User: The target is LigA from Kutzneria: MTGSHLTVDVAHHGRAAIVRLAGEIGLRTVGHLRSALLKCLADEPSGVVVELDGTTVGAPIALGAFGTLARRAAEWPGVLVALAVSDGTVRDLLRRTALDEAVPTFSTVAEAVRALGTMPERQHAVMELPAEIASAARARRFVNDTCEGWNVDGLCEDACLVASELVENAVHHARSQALLRLDLSRGILTISVRDDAPAPPRRHTVGTAPTGGRGMYIVDVIARAWGYAPTWAGGKVVWAVLSDGA
The starting nanobody is: QVQLVESGGGLVQTGDSLRLSCAASGRTFSIDQMGWFRQAPGKERELVAAISLFDGSPYYADFAKGRFTISRDNAKNMLYLRMSSLKPEDTAVYYCAAADWFMSPGKAEGYDYWGQGTQVTVSS

Backbone model:
Amino acid sequence: MTGSHLTVDVAHHGRAAIVRLAGEIGLRTVGHLRSALLKCLADEPSGVVVELDGTTVGAPIALGAFGTLARRAAEWPGVLVALAVSDGTVRDLLRRTALDEAVPTFSTVAEAVRALGTMPERQHAVMELPAEIASAARARRFVNDTCEGWNVDGLCEDACLVASELVENAVHHARSQALLRLDLSRGILTISVRDDAPAPPRRHTVGTAPTGGRGMYIVDVIARAWGYAPTWAGGKVVWAVLSDGA
Amino acid sequence: QVQLVESGGGLVQTGDSLRLSCAASGRTFSIDQMGWFRQAPGKERELVAAISLFDGSPYYADFAKGRFTISRDNAKNMLYLRMSSLKPEDTAVYYCAAADWFMSPGKAEGYDYWGQGTQVTVSS
Repeated sequence: MTGSHLTVDVAHHGRAAIVRLAGEIGLRTVGHLRSALLKCLADEPSGVVVELDGTTVGAPIALGAFGTLARRAAEWPGVLVALAVSDGTVRDLLRRTALDEAVPTFSTVAEAVRALGTMPERQHAVMELPAEIASAARARRFVNDTCEGWNVDGLCEDACLVASELVENAVHHARSQALLRLDLSRGILTISVRDDAPAPPRRHTVGTAPTGGRGMYIVDVIARAWGYAPTWAGGKVVWAVLSDGA
Repeated sequence: QVQLVESGGGLVQTGDSLRLSCAASGRTFSIDQMGWFRQAPGKERELVAAISLFDGSPYYADFAKGRFTISRDNAKNMLYLRMSSLKPEDTAVYYCAAADWFMSPGKAEGYDYWGQGTQVTVSS
């Protein structure tokens, strides 16, 4: 009776993540499913295909996780999510719940990968930062130089502020080394910081507790969107998306 | 998938207190954040307060600080907004909102599910 079990196997086709699920999708497994899918997004794949052929659905409401994942993936890391499942009971259920209208659904992984298509050109830059006080300053210099090299000077000041807050959260508050990553695609600049700490980023700074402080408040005001995702290594990625506000 | 039902609105006088409640049902086991928004006639929907369901940390709009308190009861899947020292400019439809994933707590775009709203009217 504790046979409610879901396994998640991640493979790659190029830079796309192929997530093969096996077992039951239901109320007892949806938490594991959500966590695994977020971890896949934290690796910033070029796209995600979720293969459902090995699954049964114990609670149809749990399928809603795929729709919300697709919407979130479109915000960050800015990629498409597709489902792959052959004809049968699961495919019919996706149709009855209209999930196949919200998330592109295909009969095979090969079809789903082809439908993800060619991803837009994206530039990225990465910097490893130790858990040291100086890391925030080095992050700002890196961001400034990168923005100059990418000709996105109009976003540079905001990007430096956001990167400084994200790196300070990782280095100072979480006492973790940080992997800073910048991505630029179609005028949208994404900043992410990966660290080894599982706790959500702190929202409090000097001032009245426990109300919103300066830390992530600045990110919330500046960024078009921001959030965090767990990583396979047990830490997290905190991400923010910036655009020119046009 | 997630249904949110607000209650507790109504007509009150300036200076009164009021407590709004939001009952969440459906796929609530995956909700990472909840919040209250309001919309006065002719105005944009704006954040009142939000709360993380991981650590319980609240986030308030400037006009709400010191007067409003957001809280939750995880066991009952209830969200509350206690409003005190109410003013006529607090008159609005108040909406409960929830999100599967923590994302942009101060922005409406960060929320996946919305209630139908409850009217709060504060008279002089």
Where does it sit?

Model: It spans the target's helices bearing R34, T68 and D220 and the strand from R224 to Y228, mostly through CDR3. Numbering runs sequentially along each chain, without an antibody scheme. All structures and outcomes here are model predictions, and experiments might disagree. Each design is compared with the baseline, the best so far.

User: What does F54I do in the nanobody's CDR2?

Model: Predicted affinity rises, and this becomes the baseline. F54 rests against the target's Y228; isoleucine keeps that contact and adds P200, suggesting that a compact hydrophobic side chain fits better between those rings.

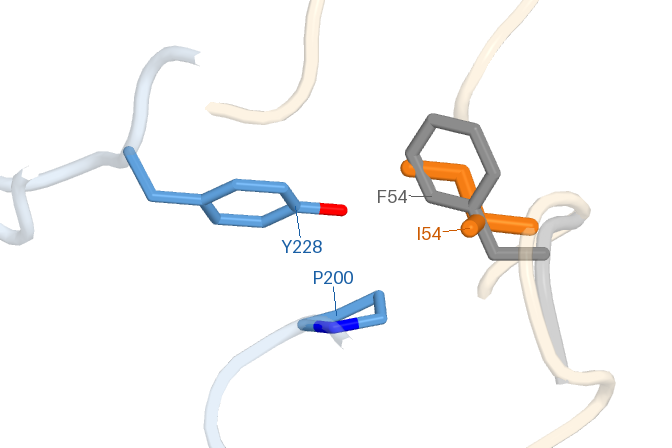
F54I beside target P200 and Y228, with the old side chain gray, the new one orange and target residues blue. In every panel, a dashed line is a polar contact in that particular model; the text follows the consensus of the predictions, so the two can differ.

User: What about F29L in CDR1, with D100G and F102P in CDR3?

Model: Predicted affinity falls sharply, and no reliable complex emerges. In the baseline, F29 meets target L27 and V30, D100 meets R34 and T68, and F102 lies against W226 and Y228. Any of these substitutions could be responsible.

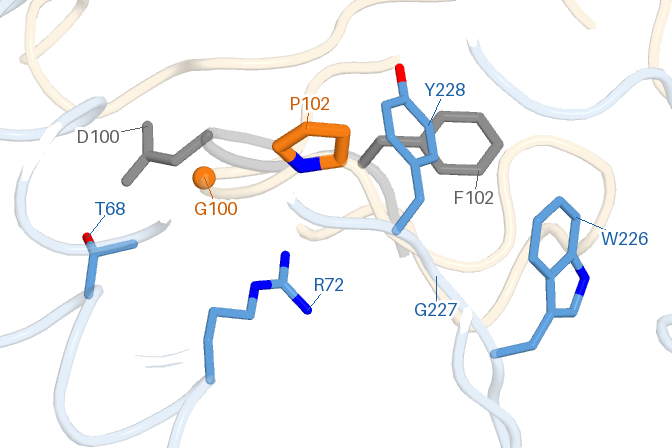
F102P and D100G with target T68, R72, W226 and Y228.

User: And F102P alone?

Model: It is enough for a large fall in predicted affinity, again without a dependable pose. Proline removes the aromatic ring from target W226 and Y228 and constrains the backbone; either effect may matter.

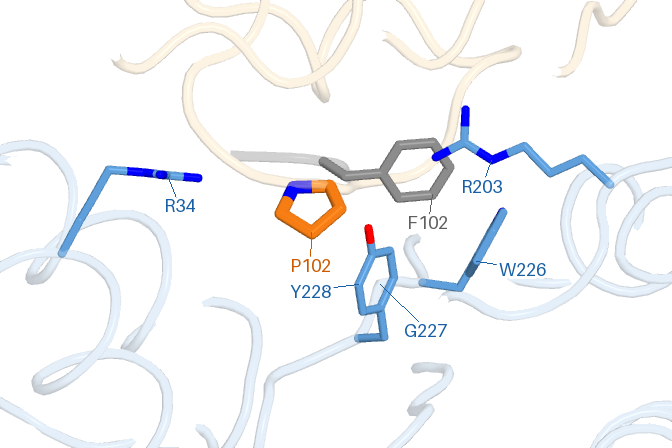
F102P near target W226, G227 and Y228.

User: How do S57M in CDR2 and G106N in CDR3 fare?

Model: Predicted affinity falls. Binder position 57 only grazes target R203 either way. G106 hydrogen-bonds through its backbone to target D220, whereas N106 bonds to that residue's backbone. The altered geometry may be less favorable, but neither substitution is isolated.

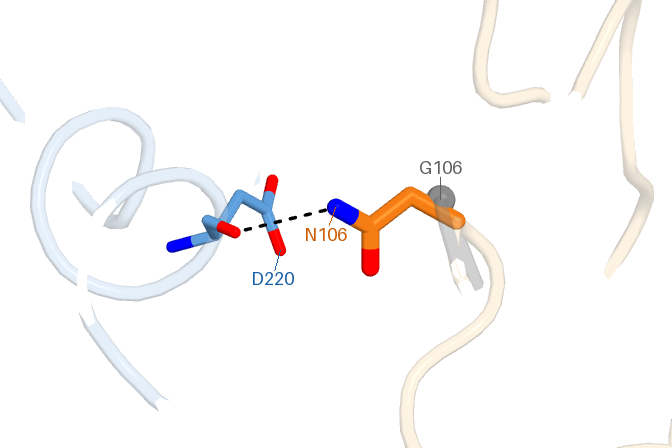
G106N beside target D220.

User: What happens with S30I in CDR1?

Model: There is a steep fall in predicted affinity, and the binder's placement becomes uncertain. S30 sits against target R34, where isoleucine's branch next to the backbone may be hard to accommodate.

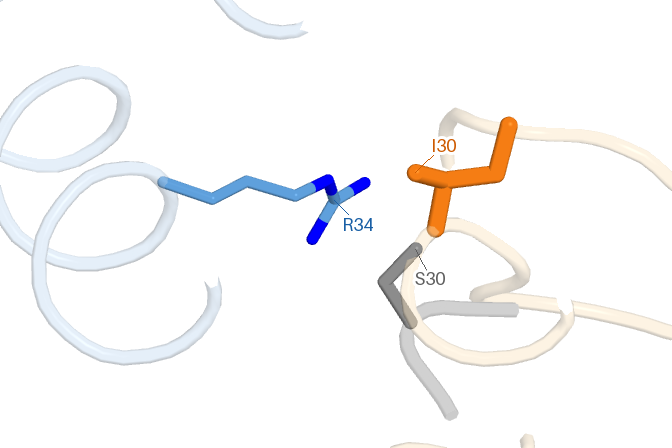
S30I beside target R34.

User: What about I54T and S57D, plus K107R in CDR3?

Model: Predicted affinity falls a long way, with no trustworthy pose. Threonine puts a polar group where I54 meets target P200 and Y228, and arginine may not reproduce K107's hydrogen bonds to the backbone of target D220 and A223. Position 57 has little contact to lose, though the cause is unresolved.

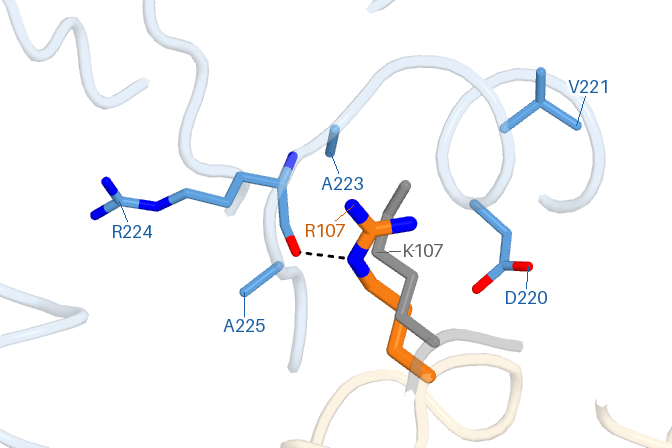
K107R near target D220, A223 and R224.

User: And D32Y in CDR1, S57Y, and M103Y in CDR3?

Model: These bring a large fall in predicted affinity and leave the complex ill-defined. Tyrosine cannot keep D32's salt bridge to target R34, and its rigid ring may fit poorly where flexible M103 meets target E75 and W239.

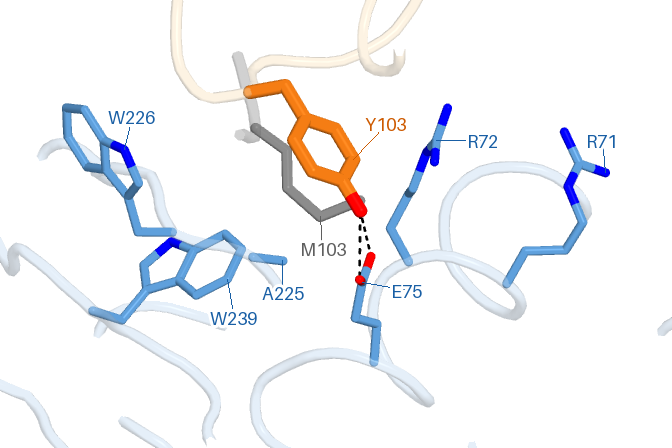
M103Y near target E75, A225 and W239.

User: What comes of Q33A in CDR1 with Y59W in CDR2?

Model: Predicted affinity falls. Binder position 33 has no consistent target contact. Y59 touches target R203 and Y217, while W59 touches R203, M216 and W226. The binder shifts, gaining a salt bridge from D100 to target R71 but separating I54 from Y228 and F102 from W226, which may outweigh the gains.

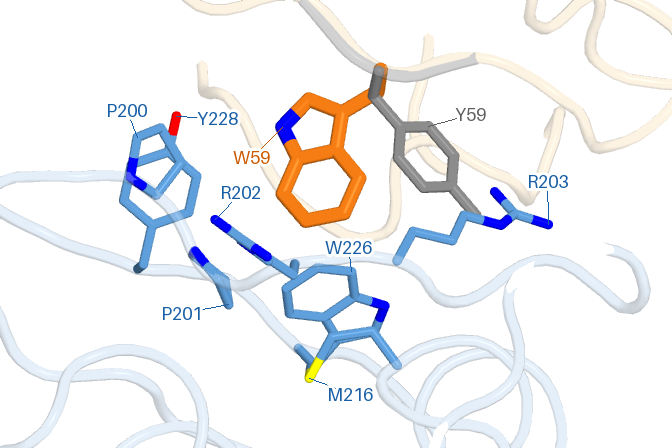
Y59W near target R203, M216 and W226, with the old binder laid onto the new pose.

User: And Y59W paired with W101L in CDR3?

Model: Predicted affinity rises strongly, and the baseline takes both. W59 keeps target R203 and Y217 and spreads over M216, D220 and W226. L101 retains W101's contacts with target L38, T68 and R72, giving up R34 and L69. A smaller residue there may let W59 settle, but the credit belongs to the pair.

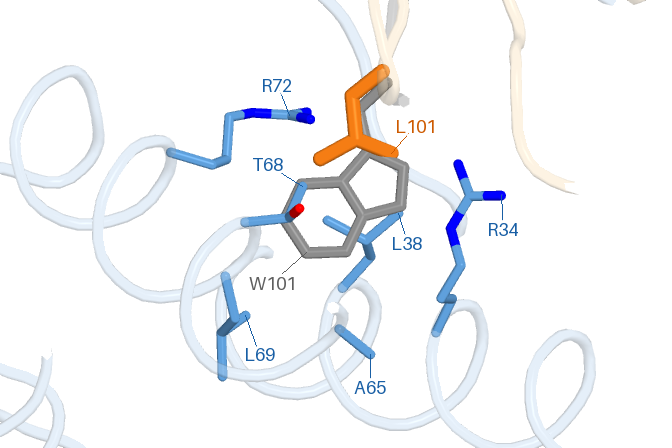
W101L among target R34, L38, T68 and R72.

User: What do F29M and the CDR2 substitution S52N do?

Model: Predicted affinity falls. M29 keeps target L27 but loses V30, so this hydrophobic patch may prefer a ring. New hydrogen bonds from the binder's N52 and D55 to target Y228 apparently do not compensate.

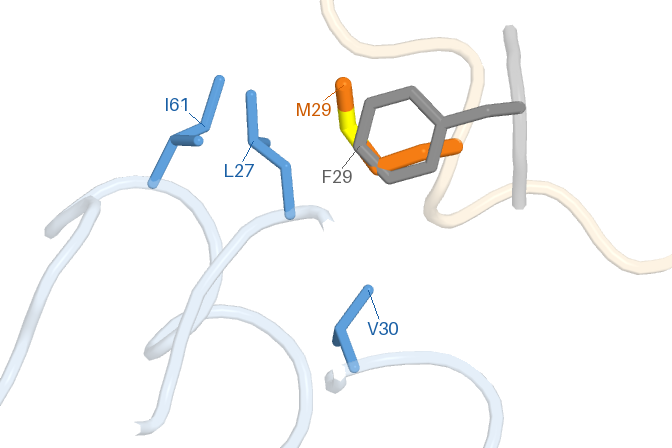
F29M near target L27, V30 and I61.

User: How about Q33A, I54Q and M103I?

Model: The fall in predicted affinity is large. Q54 leaves target Y228 and only brushes R34, while I103 keeps E75 and W239 but loses A225. The binder shifts, and its D100 loses hydrogen bonds to target R34 and T68. Q33A appears in both shifted designs, so it may shape the loops without touching the target, though it is never isolated.

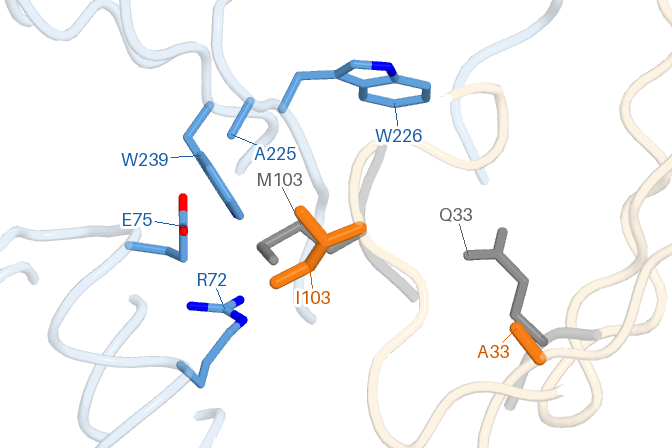
M103I and Q33A with target E75, A225 and W239.

User: What about S30L with S52N?

Model: Predicted affinity holds about level, and the baseline stays. L30 trades serine's backbone hydrogen bond to target R34 for packing against R34, G64 and A65, and N52 again bonds to Y228. Losses may offset this: the binder's D100, L101 and F102 lose interactions with target T68, L38 and W226, respectively.

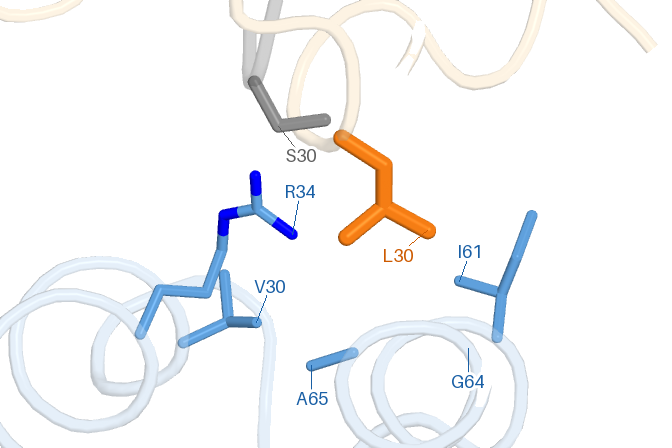
S30L near target R34, G64 and A65.

User: And S30L with G106S and E109R in CDR3?

Model: Predicted affinity rises, and all three enter the baseline. L30 keeps the backbone bond to target R34 and adds contact with V30. S106 adds a side-chain hydrogen bond to target D220. E109 has no steady partner, whereas R109 forms a salt bridge with target E75, despite lying against the like-charged R224. Each could contribute.

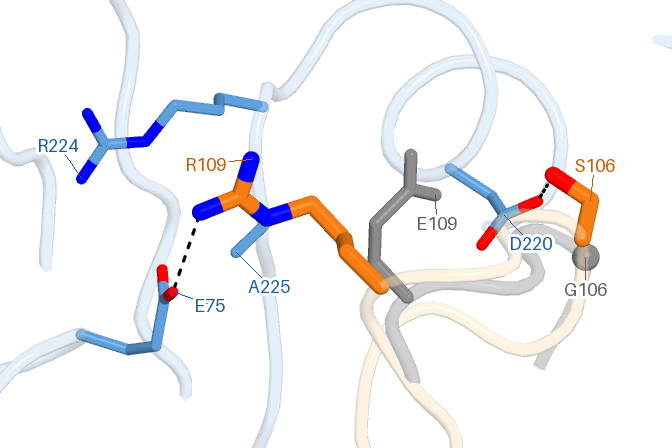
E109R and G106S with target E75, D220 and R224.

User: What follows from D32E, I54V and L101E?

Model: Predicted affinity falls. E32 keeps the salt bridge to target R34, but the shorter V54 hardly reaches Y228. E101 pairs with target R72 yet loses T68 and R34, and the binder's D100 loses its bridge to R71. A charge beside hydrophobic target L38 may also be costly.

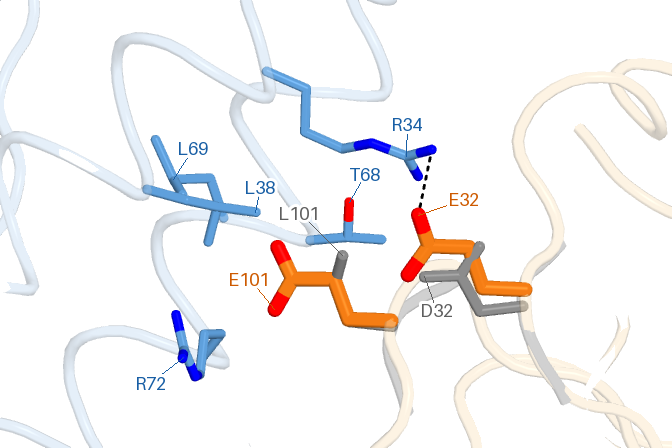
L101E and D32E with target R34, L38, T68 and R72.

User: How about D32Y with S57D?

Model: Predicted affinity falls heavily. Y32 still touches and hydrogen-bonds to target R34, but the salt bridge is gone. D57 remains marginal at target R203, although the binder's D55 gains a bridge there. Both D32Y designs fare badly, which suggests that the acid matters without proving it.

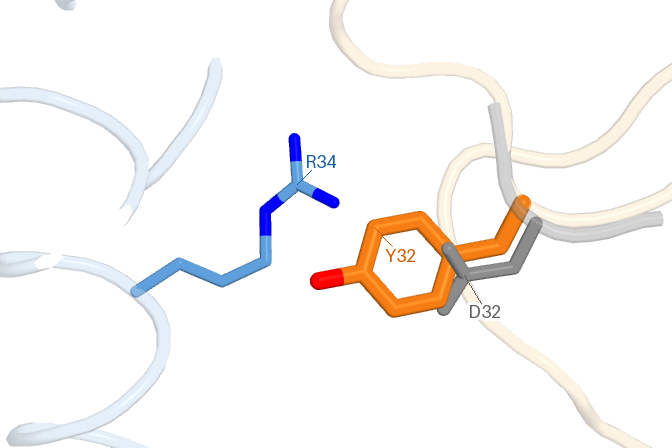
D32Y beside target R34.

User: What about G26R, R27L and L30F, all in CDR1?

Model: Predicted affinity is essentially unchanged, so the baseline stands. Binder positions 26 and 27 lose touch with target I61, and F30 only skims target V30 and R34. The contacts do not explain why these losses cost so little.

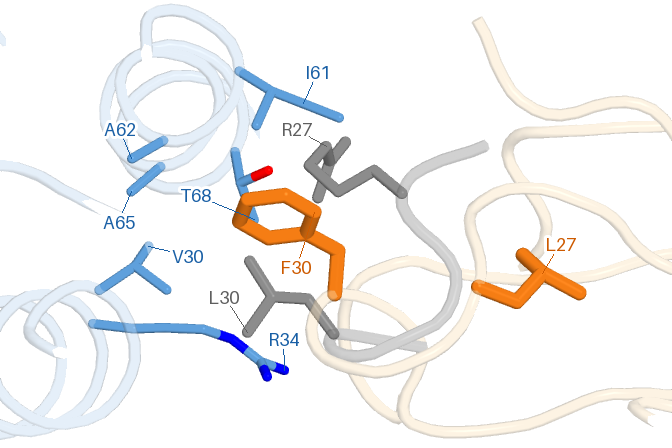
L30F and R27L with target V30, R34 and I61.

User: What does S104K do in CDR3?

Model: Predicted affinity falls steeply, and no credible pose remains. S104 hydrogen-bonds to the backbone of target W226 through both its backbone and its hydroxyl. Lysine lacks that hydroxyl and probably crowds the close approach to the strand.

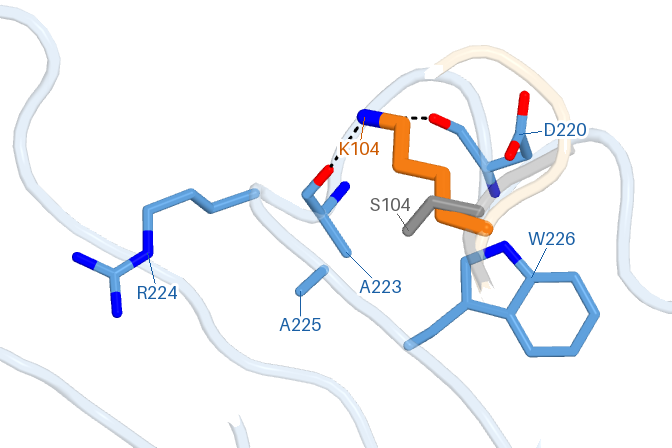
S104K near target R224, A225 and W226.

User: Which design is best overall?

Model: The one carrying S30L, F54I, Y59W, W101L, G106S and E109R, with a confidently modelled interface and much higher predicted affinity than the start: QVQLVESGGGLVQTGDSLRLSCAASGRTFLIDQMGWFRQAPGKERELVAAISLIDGSPWYADFAKGRFTISRDNAKNMLYLRMSSLKPEDTAVYYCAAADLFMSPSKARGYDYWGQGTQVTVSS

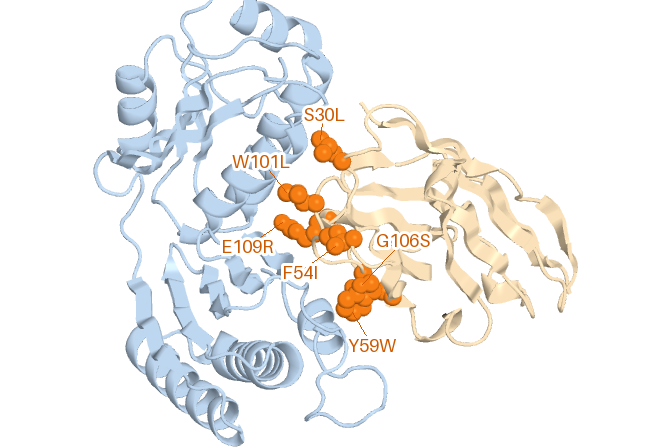
The final complex, with the target pale blue, the binder pale orange and side chains that differ from the start as orange spheres.

User: What does this target want from a binder?

Model: The predictions favor a CDR3 held close to the target's strand, with aromatic F102 against W226 and Y228 and small S104 bonded to the W226 backbone. Among the hydrophobic contacts, they favor I54 at target Y228, and broad W59 over M216 and Y217 combined with compact L101 at L38. Support for F29 at target L27 and V30, and for flexible M103 at W239, comes only from combined substitutions.

They also favor complementary charges: binder D32 facing target R34, D100 facing R71, and R109 facing E75, the last arriving together with L30 and with S106's hydrogen bond to D220.

The clearest things to avoid are proline at binder position 102, lysine at 104 and isoleucine at 30, each sharply lowering predicted affinity alone. Losing the acid at 32, putting polar residues at 54 or 101, and making Q33A also look unfavorable, though only in combination.